# Editing a minibinder against a DNA methyltransferase

The target is a DNA (cytosine-5-)-methyltransferase, or possibly one domain of it: MTDAERRLWYHLRANRLQGIKFKRQKPLGSYIVDFVCLDKKLVIEVDGGQHQEQAAYDQERDAWLRREGFEVLRFWNTDVLKNMEGVLVTIMRAVQERTLSPDPSPTSVGGEKRISADPT

The starting design is a 90-residue minibinder: SALRRAQRRYRRKKRRLAAAEARVRNLERWLRRSEAAGGDLAEQAAARRTIKAIRKAMIKALMEILAVYRLIQRLKRELRRLGLRSPDEQ

In silico complex, binder last:
């Protein structure tokens, strides 16, 4: 487990994110995901760097996960290490959209999601 | 009613969160342009501190929104238990 993964887990573990239960290194189908909230069908991936071969594998994995109803949030290690607040906001927004029903948010997500807290 | 008050509070908090998000987006856009143009480093650092402060406030706001949502759900369950429930307030 990388330093970035360890730091993010500190905020997600033990239901610390407003009682939302995350699991780490969870098998889903033939894939193992970094973090998942099964109740909200939300997967979080933290990546250190991408090569062409990793990108293709990640595309197939993400497509399968989305077909199974999961939203996939992908963050760079640098996002987690240097912008934890932005990462947490992004995660909490996704949880909010999948939890709340009395005042539904705009339906701009379309069933697939590509979200990056990566500041440019 | 208590339920309607909680629902109004929920909507108000969501609007304030959206405003904070917009402010962060504007600051981030300004920061990217300033960095690309070789702009003032002190102004860039100040913008980063402001973005961080706003994001910390947004985390707190998201926690409060979830708390109000849970209150709303609790109030809805209580109305159902008392038989006062309309079908569309699940």

The site is mostly helical, running from the target's Glu85 to Leu100. Hydrophobic Leu88, Val89, Met92 and Leu100 lie among polar residues such as Arg93 and Gln96, and target loops add Leu17, Gln18, Asn83 and Asp118.

All structures and outcomes here are a model's predictions, not experimental measurements. Each round edits the binder and is compared with the running best, initially the starting design.

## 1. What does histidine in place of Tyr69 do?

The edit brings a large predicted gain. The starting design has no reliable placement on the target, whereas this variant docks with His69, on its second helix, against the target's Leu100.

Histidine keeps a flat ring that can rest on leucine, and its smaller size may fit better, though there is no earlier pose to compare. This variant becomes the running best.

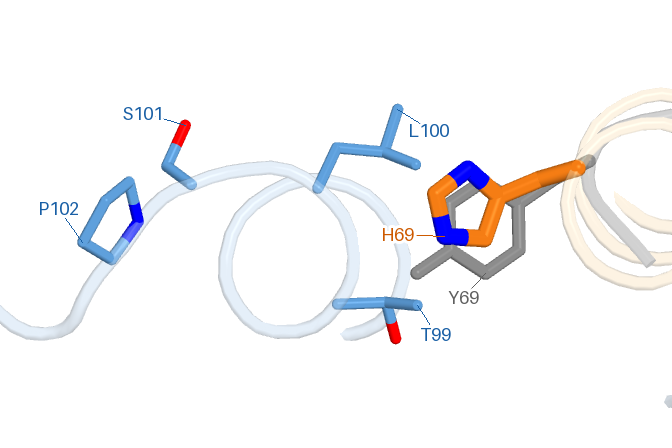
Histidine (orange) in place of Tyr69 (gray), with the target's Thr99, Leu100, Ser101 and Pro102 in blue. These views use one predicted model apiece and draw its polar contacts as dashes; some don't hold up in repeat predictions, and the text doesn't count them.

## 2. What about valine in place of Leu66 and threonine in place of Ala67?

The predicted effect is negative. On the second helix, Leu66 reaches the target's Gln18 and Thr99, but the shorter valine reaches only Gln18. Ala67 grazes Gln18, while threonine makes no lasting contact.

The binder gains contacts elsewhere with the target's Met92 and Gln18, but its Leu62 loses the target's Gln96. Both new side chains branch near the backbone, which helices tend to disfavor, so lost reach and a less stable helix could each contribute.

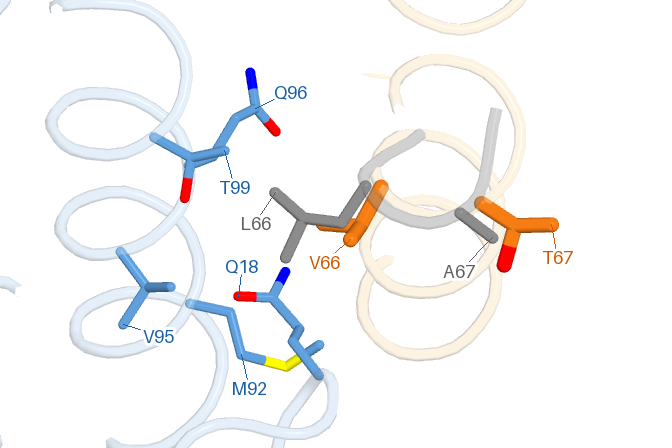
Valine in place of Leu66 and threonine in place of Ala67, near the target's Gln18, Gln96 and Thr99.

## 3. How does phenylalanine in place of Lys14 fare?

It is predicted to be severely damaging. Lys14, on the first helix, only brushes the target's Gln96 and Leu100, yet the variant has no dependable pose. Such light contacts do not explain the loss, although a rigid ring may be harder to accommodate than flexible lysine.

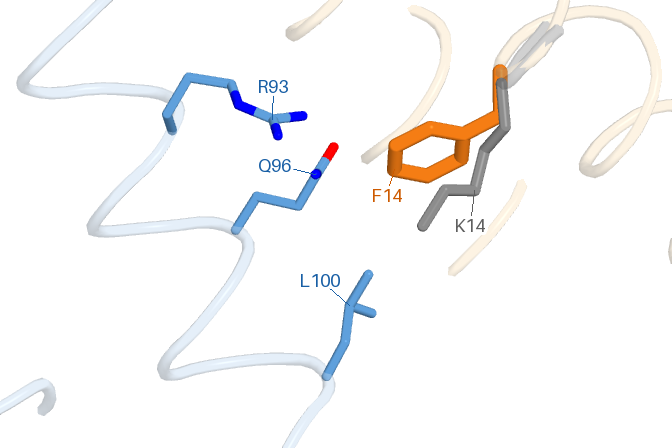
Phenylalanine in place of Lys14, overlaid on the earlier pose beside the target's Arg93, Gln96 and Leu100.

## 4. What comes of arginine in place of Lys52 and proline in place of Leu62?

A large predicted loss follows, and the binder's placement becomes uncertain. In the running best, Lys52 lies against the target's Glu85, and Leu62 nestles among the target's Met92, Arg93 and Gln96.

Arginine preserves the charge, whereas proline removes a backbone hydrogen bond within the second helix. Proline is the likelier cause, but the pair does not isolate it.

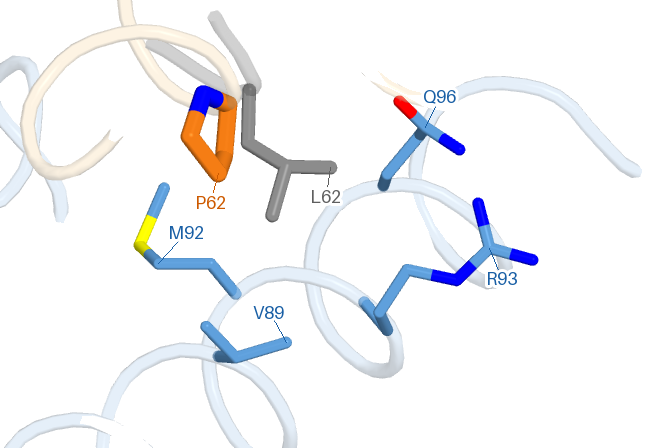
Proline in place of Leu62, overlaid on the earlier pose with the target's Met92, Arg93 and Gln96.

## 5. What happens with alanine in place of Glu21 and valine in place of Arg70?

Together they are predicted to destabilize the complex greatly. Glu21, on the first helix, forms a salt bridge with the target's Arg93. Arg70, on the second, leans on the target's Gln18 and hydrogen-bonds to its backbone. Small nonpolar side chains can make neither polar link, which may be why no convincing pose remains.

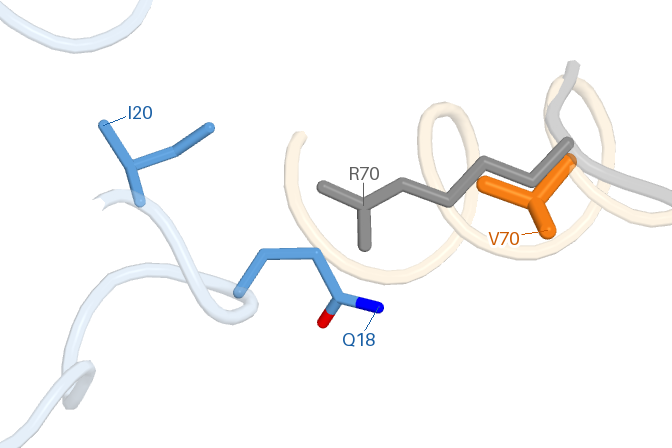
Valine in place of Arg70, overlaid on the earlier pose near the target's Gln18 and Ile20.

## 6. How about serine in place of Glu21 and aspartate in place of Arg55?

The predicted effect is strongly negative, leaving the docking unresolved. Arg55, on the second helix, hydrogen-bonds to the target's Asn83 and stretches across its Glu85, Gly86 and Val89.

Aspartate lacks that reach and would bring a negative charge near Glu85. Serine, meanwhile, cannot keep the salt bridge to the target's Arg93, so either edit could be costly.

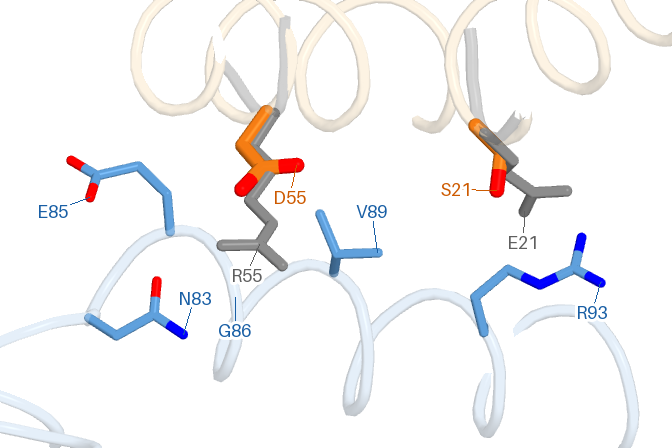
Aspartate in place of Arg55 and serine in place of Glu21, overlaid on the earlier pose with the target's Asn83, Glu85 and Arg93.

## 7. What do glutamate in place of Arg55 and phenylalanine in place of Leu62 do?

This pair is predicted to be highly damaging, and the model cannot place it reliably. Glutamate is longer than aspartate but would still face the target's Glu85 with a like charge. Phenylalanine stays hydrophobic while adding bulk beside the target's Met92, Arg93 and Gln96. This round alone cannot separate charge from size.

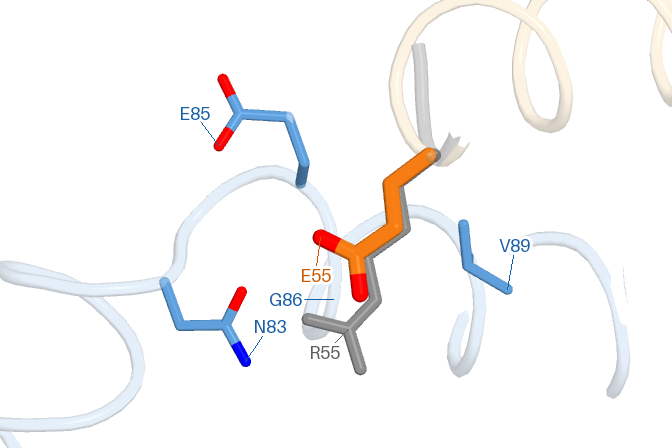
Glutamate in place of Arg55, overlaid on the earlier pose by the target's Asn83, Glu85, Gly86 and Val89.

## 8. How do leucine in place of Glu21 and valine in place of Leu62 fare?

They bring a large predicted loss, with no trustworthy pose. Leucine is close to glutamate in size but offers the target's Arg93 no opposite charge. Valine shortens the side chain at binder position 62, probably loosening its fit against the target's Met92 and Gln96.

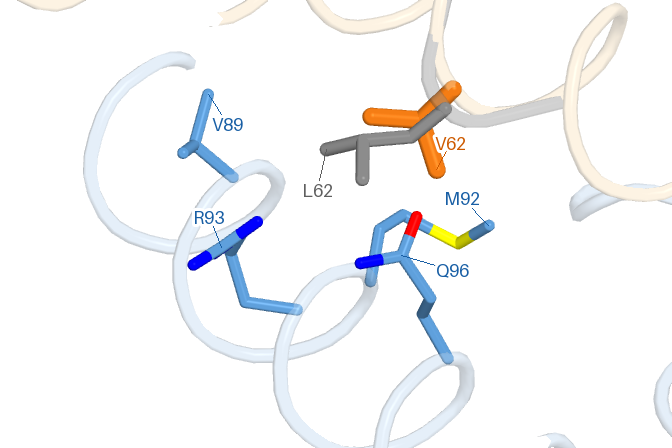
Valine in place of Leu62, overlaid on the earlier pose with the target's Met92, Arg93 and Gln96.

## 9. What about lysine in place of Leu66 and glycine in place of Ala67?

These edits are predicted to destabilize the complex severely, and the binding mode becomes unclear. Lysine puts a charge where leucine fits against the target's Gln18 and Thr99. Glycine gives up little direct contact, but its flexibility may weaken the second helix.

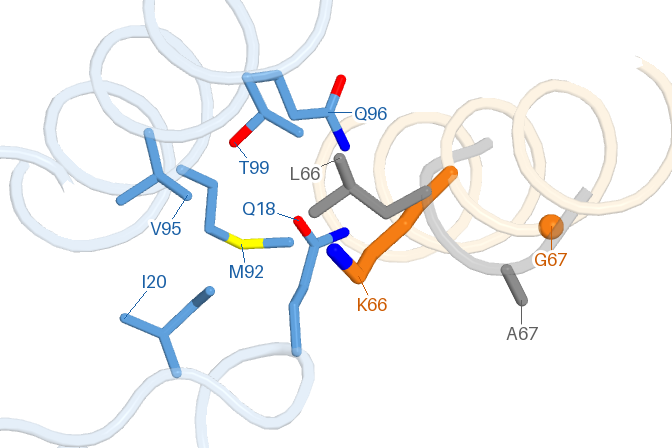
Lysine in place of Leu66 and glycine in place of Ala67, with the target's Gln18, Val95 and Thr99.

## 10. What follows from histidine in place of Met63 and tyrosine in place of His69?

The predicted loss is large. Met63, on the second helix, touches the target's loop at Leu17 and Gln18, where a polar ring may fit less easily. Tyrosine undoes the edit from round 1, beside the target's Leu100. Like the starting design, this variant has no settled pose, so the reversal alone might account for the result.

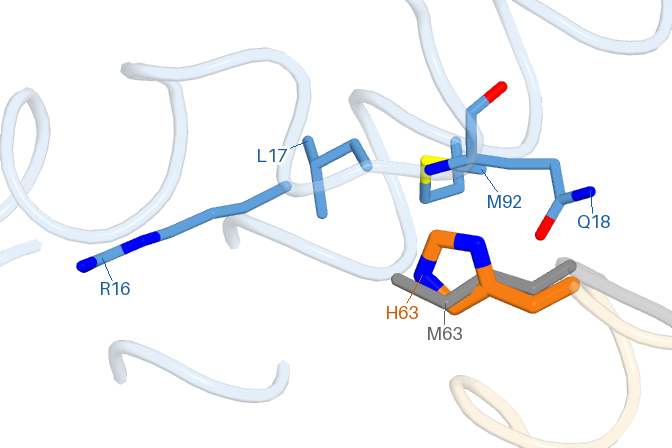
Histidine in place of Met63, overlaid on the earlier pose near the target's Leu17, Gln18 and Met92.

## 11. What happens with glutamine in place of Glu21 and methionine in place of Leu62?

The predicted effect is strongly negative, and no reliable docking emerges. Both edits are chemically mild: glutamine keeps glutamate's shape, and methionine remains hydrophobic. Still, a neutral amide cannot form a salt bridge with the target's Arg93, and a more flexible chain may sit less firmly on the target's Met92.

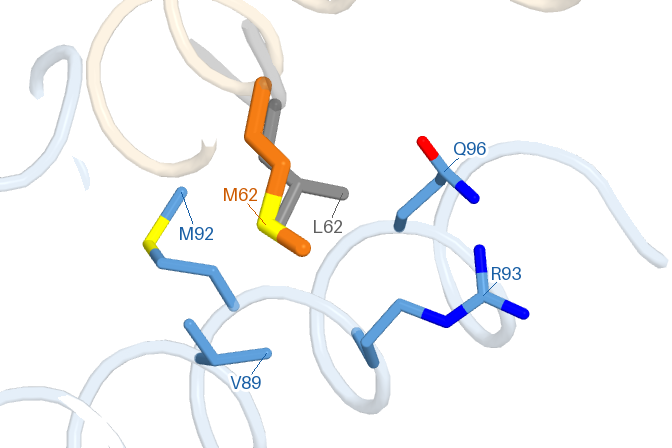
Methionine in place of Leu62, overlaid on the earlier pose with the target's Met92, Arg93 and Gln96.

## 12. How about phenylalanine in place of Met58 and lysine in place of Arg70?

The combination is predicted to be very damaging, leaving the pose in doubt. Met58, on the second helix, rests on the target's Val89, where a stiff ring might crowd the interface. Lysine retains arginine's charge but may not reproduce its hydrogen bond to the backbone of the target's Gln18.

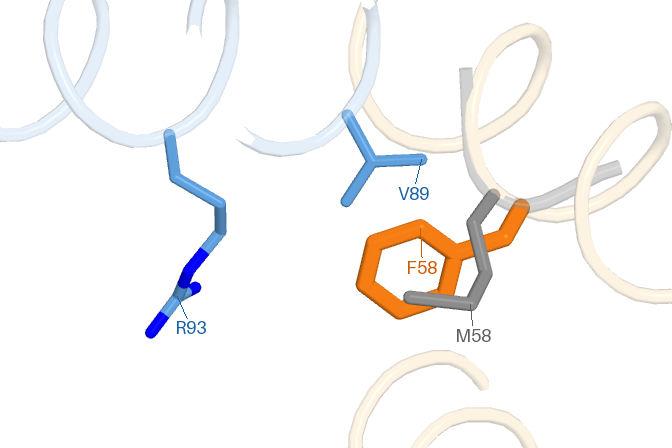
Phenylalanine in place of Met58, overlaid on the earlier pose beside the target's Val89 and Arg93.

## 13. What do lysine in place of Glu21 and valine in place of Leu62 do?

The result is a large predicted loss, again without a clear placement. Lysine would turn attraction to the target's Arg93 into repulsion, while valine offers less surface to the target's Met92. As in round 8, valine arrives together with the loss of the salt bridge, so its own cost is unknown.

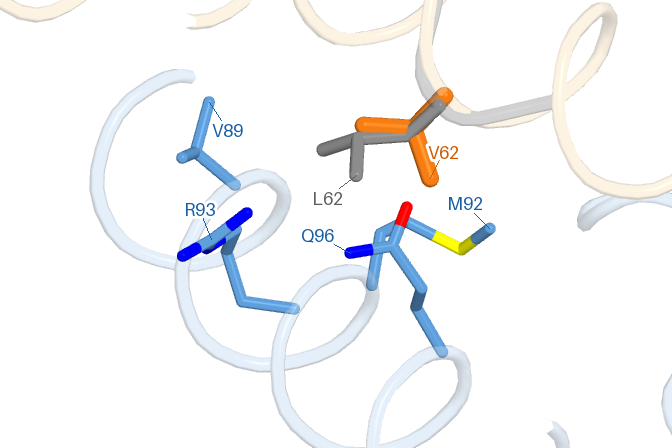
Valine in place of Leu62, overlaid on the earlier pose among the target's Val89, Met92, Arg93 and Gln96.

## 14. What comes of phenylalanine in place of Leu62 and glycine in place of Met63?

The pair is predicted to be strongly advantageous and becomes the running best. Phe62 meets the same target residues as leucine did, Met92, Arg93 and Gln96, but with a broader face. Gly63 gives up methionine's packing against the target's Leu17 and Gln18, and only skims Gln18 and Met92.

Elsewhere, the binder's Arg55 gains a salt bridge with the target's Asp118, and its Arg25 reaches the target's Thr120. The binder's Tyr10, Ile59 and Leu66 lose their packing against the target's Leu100, Glu85 and Gln18, respectively.

Removing methionine's bulk may let the ring settle, though neither edit can be credited alone. Since phenylalanine is accommodated here, the loss in round 7 may stem from Glu55, or from keeping Met63 beside the ring.

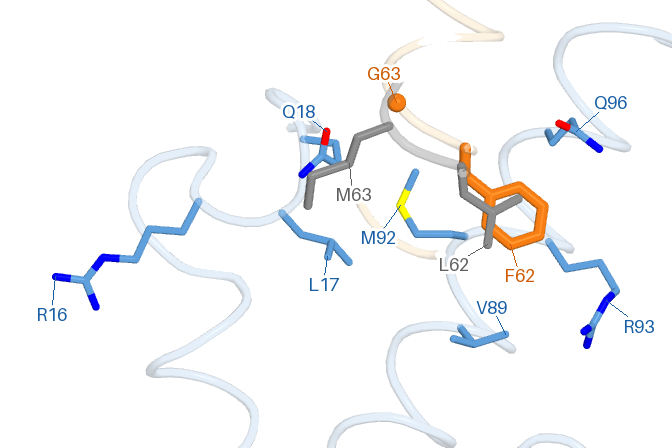
Phenylalanine in place of Leu62 and glycine in place of Met63, with the target's Leu17, Gln18, Met92, Arg93 and Gln96.

## 15. How do asparagine in place of Lys60 and tyrosine in place of His69 fare?

The predicted effect is negative. Lys60, on the second helix, only grazes the target's Gln18, whereas asparagine hydrogen-bonds to it. Tyr69 touches the target's Thr99 as well as Leu100. Meanwhile, the binder's Arg25 and Arg55 lose packing with the target's Thr120 and Asp118.

Added local contacts evidently need not make a better design, and they do not explain this result. A preference for histidine at binder position 69 would fit rounds 1 and 10 too.

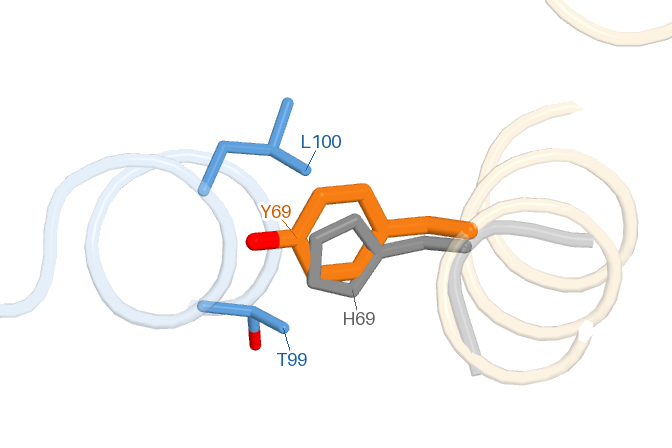
Tyrosine in place of His69, beside the target's Thr99 and Leu100.

## 16. What does leucine in place of Lys60 do?

It is predicted to be tolerated, with essentially no change, so the running best keeps Lys60. Either side chain merely brushes the target's Gln18, suggesting that charge matters little here. The binder's links to the target's Asp118 and Thr120 disappear without evident cost, so they probably contribute little.

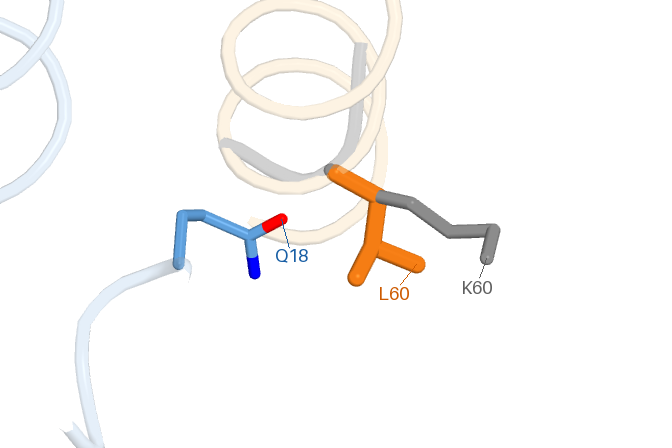
Leucine in place of Lys60, next to the target's Gln18.

## 17. What about phenylalanine in place of Tyr10 and leucine in place of Arg85?

These edits give a predicted gain, and both are carried forward. On the first helix, Tyr10 has only glancing contact with the target's Leu100, while phenylalanine sits against it. Dropping the hydroxyl may suit that hydrophobic neighbor.

Binder position 85 lies in a loop and makes no persistent target contact with either side chain, though an indirect contribution remains possible. The links to the target's Asp118 and Thr120 are lost here too.

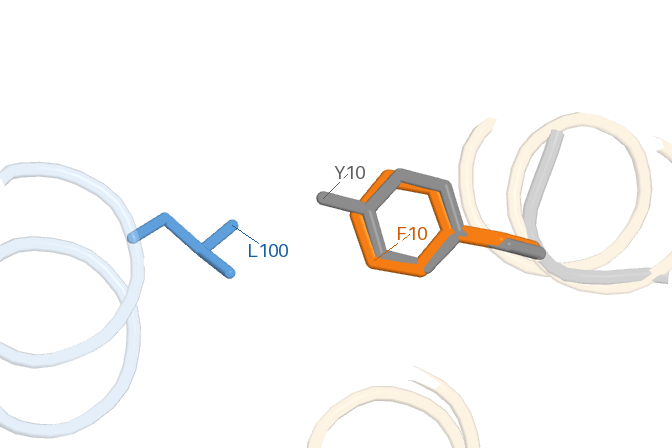
Phenylalanine in place of Tyr10, beside the target's Leu100.

## What does this target want from a binder?

The best design overall comes from round 17. It carries Phe10, Phe62, Gly63, His69 and Leu85, and shows a large predicted gain over the start, with a confidently modelled interface.

Its sequence is: SALRRAQRRFRRKKRRLAAAEARVRNLERWLRRSEAAGGDLAEQAAARRTIKAIRKAMIKAFGEILAVHRLIQRLKRELRRLGLLSPDEQ

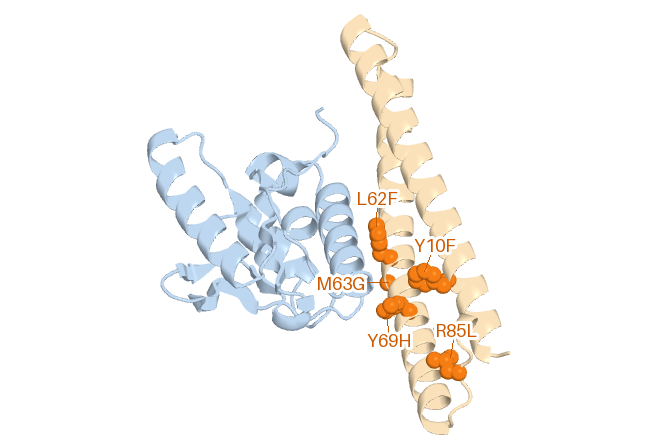
The whole final complex, with the target pale blue, the binder pale orange and side chains that differ from the start as orange spheres.

The predictions favor a hydrophobic stripe along the binder's second helix. Met58 and Ile59 cover the target's Val89, Phe62 lies on its Met92, Arg93 and Gln96, and Leu66 reaches its Gln96 and Thr99. The ring at binder position 62 is favored in company with glycine at 63. Around the target's Leu100, the preferred binder residues are rings without a hydroxyl: His69, the only edit to give a gain by itself, and probably Phe10.

Charged binder residues border this stripe. Glu21 pairs with the target's Arg93, Arg55 hydrogen-bonds to its Asn83, and Lys52, Arg55 and Lys56 gather at its Glu85. Every variant replacing Glu21 or Arg55 shows a large predicted loss, although each carries a second edit. Binder position 60 appears more permissive, accepting lysine or leucine.

The predictions disfavor phenylalanine at binder position 14 and tyrosine at 69. Less directly, the paired edits argue against losing the negative charge at 21, an acid at 55, proline, valine or methionine at 62, valine or lysine at 66, and replacing Arg70.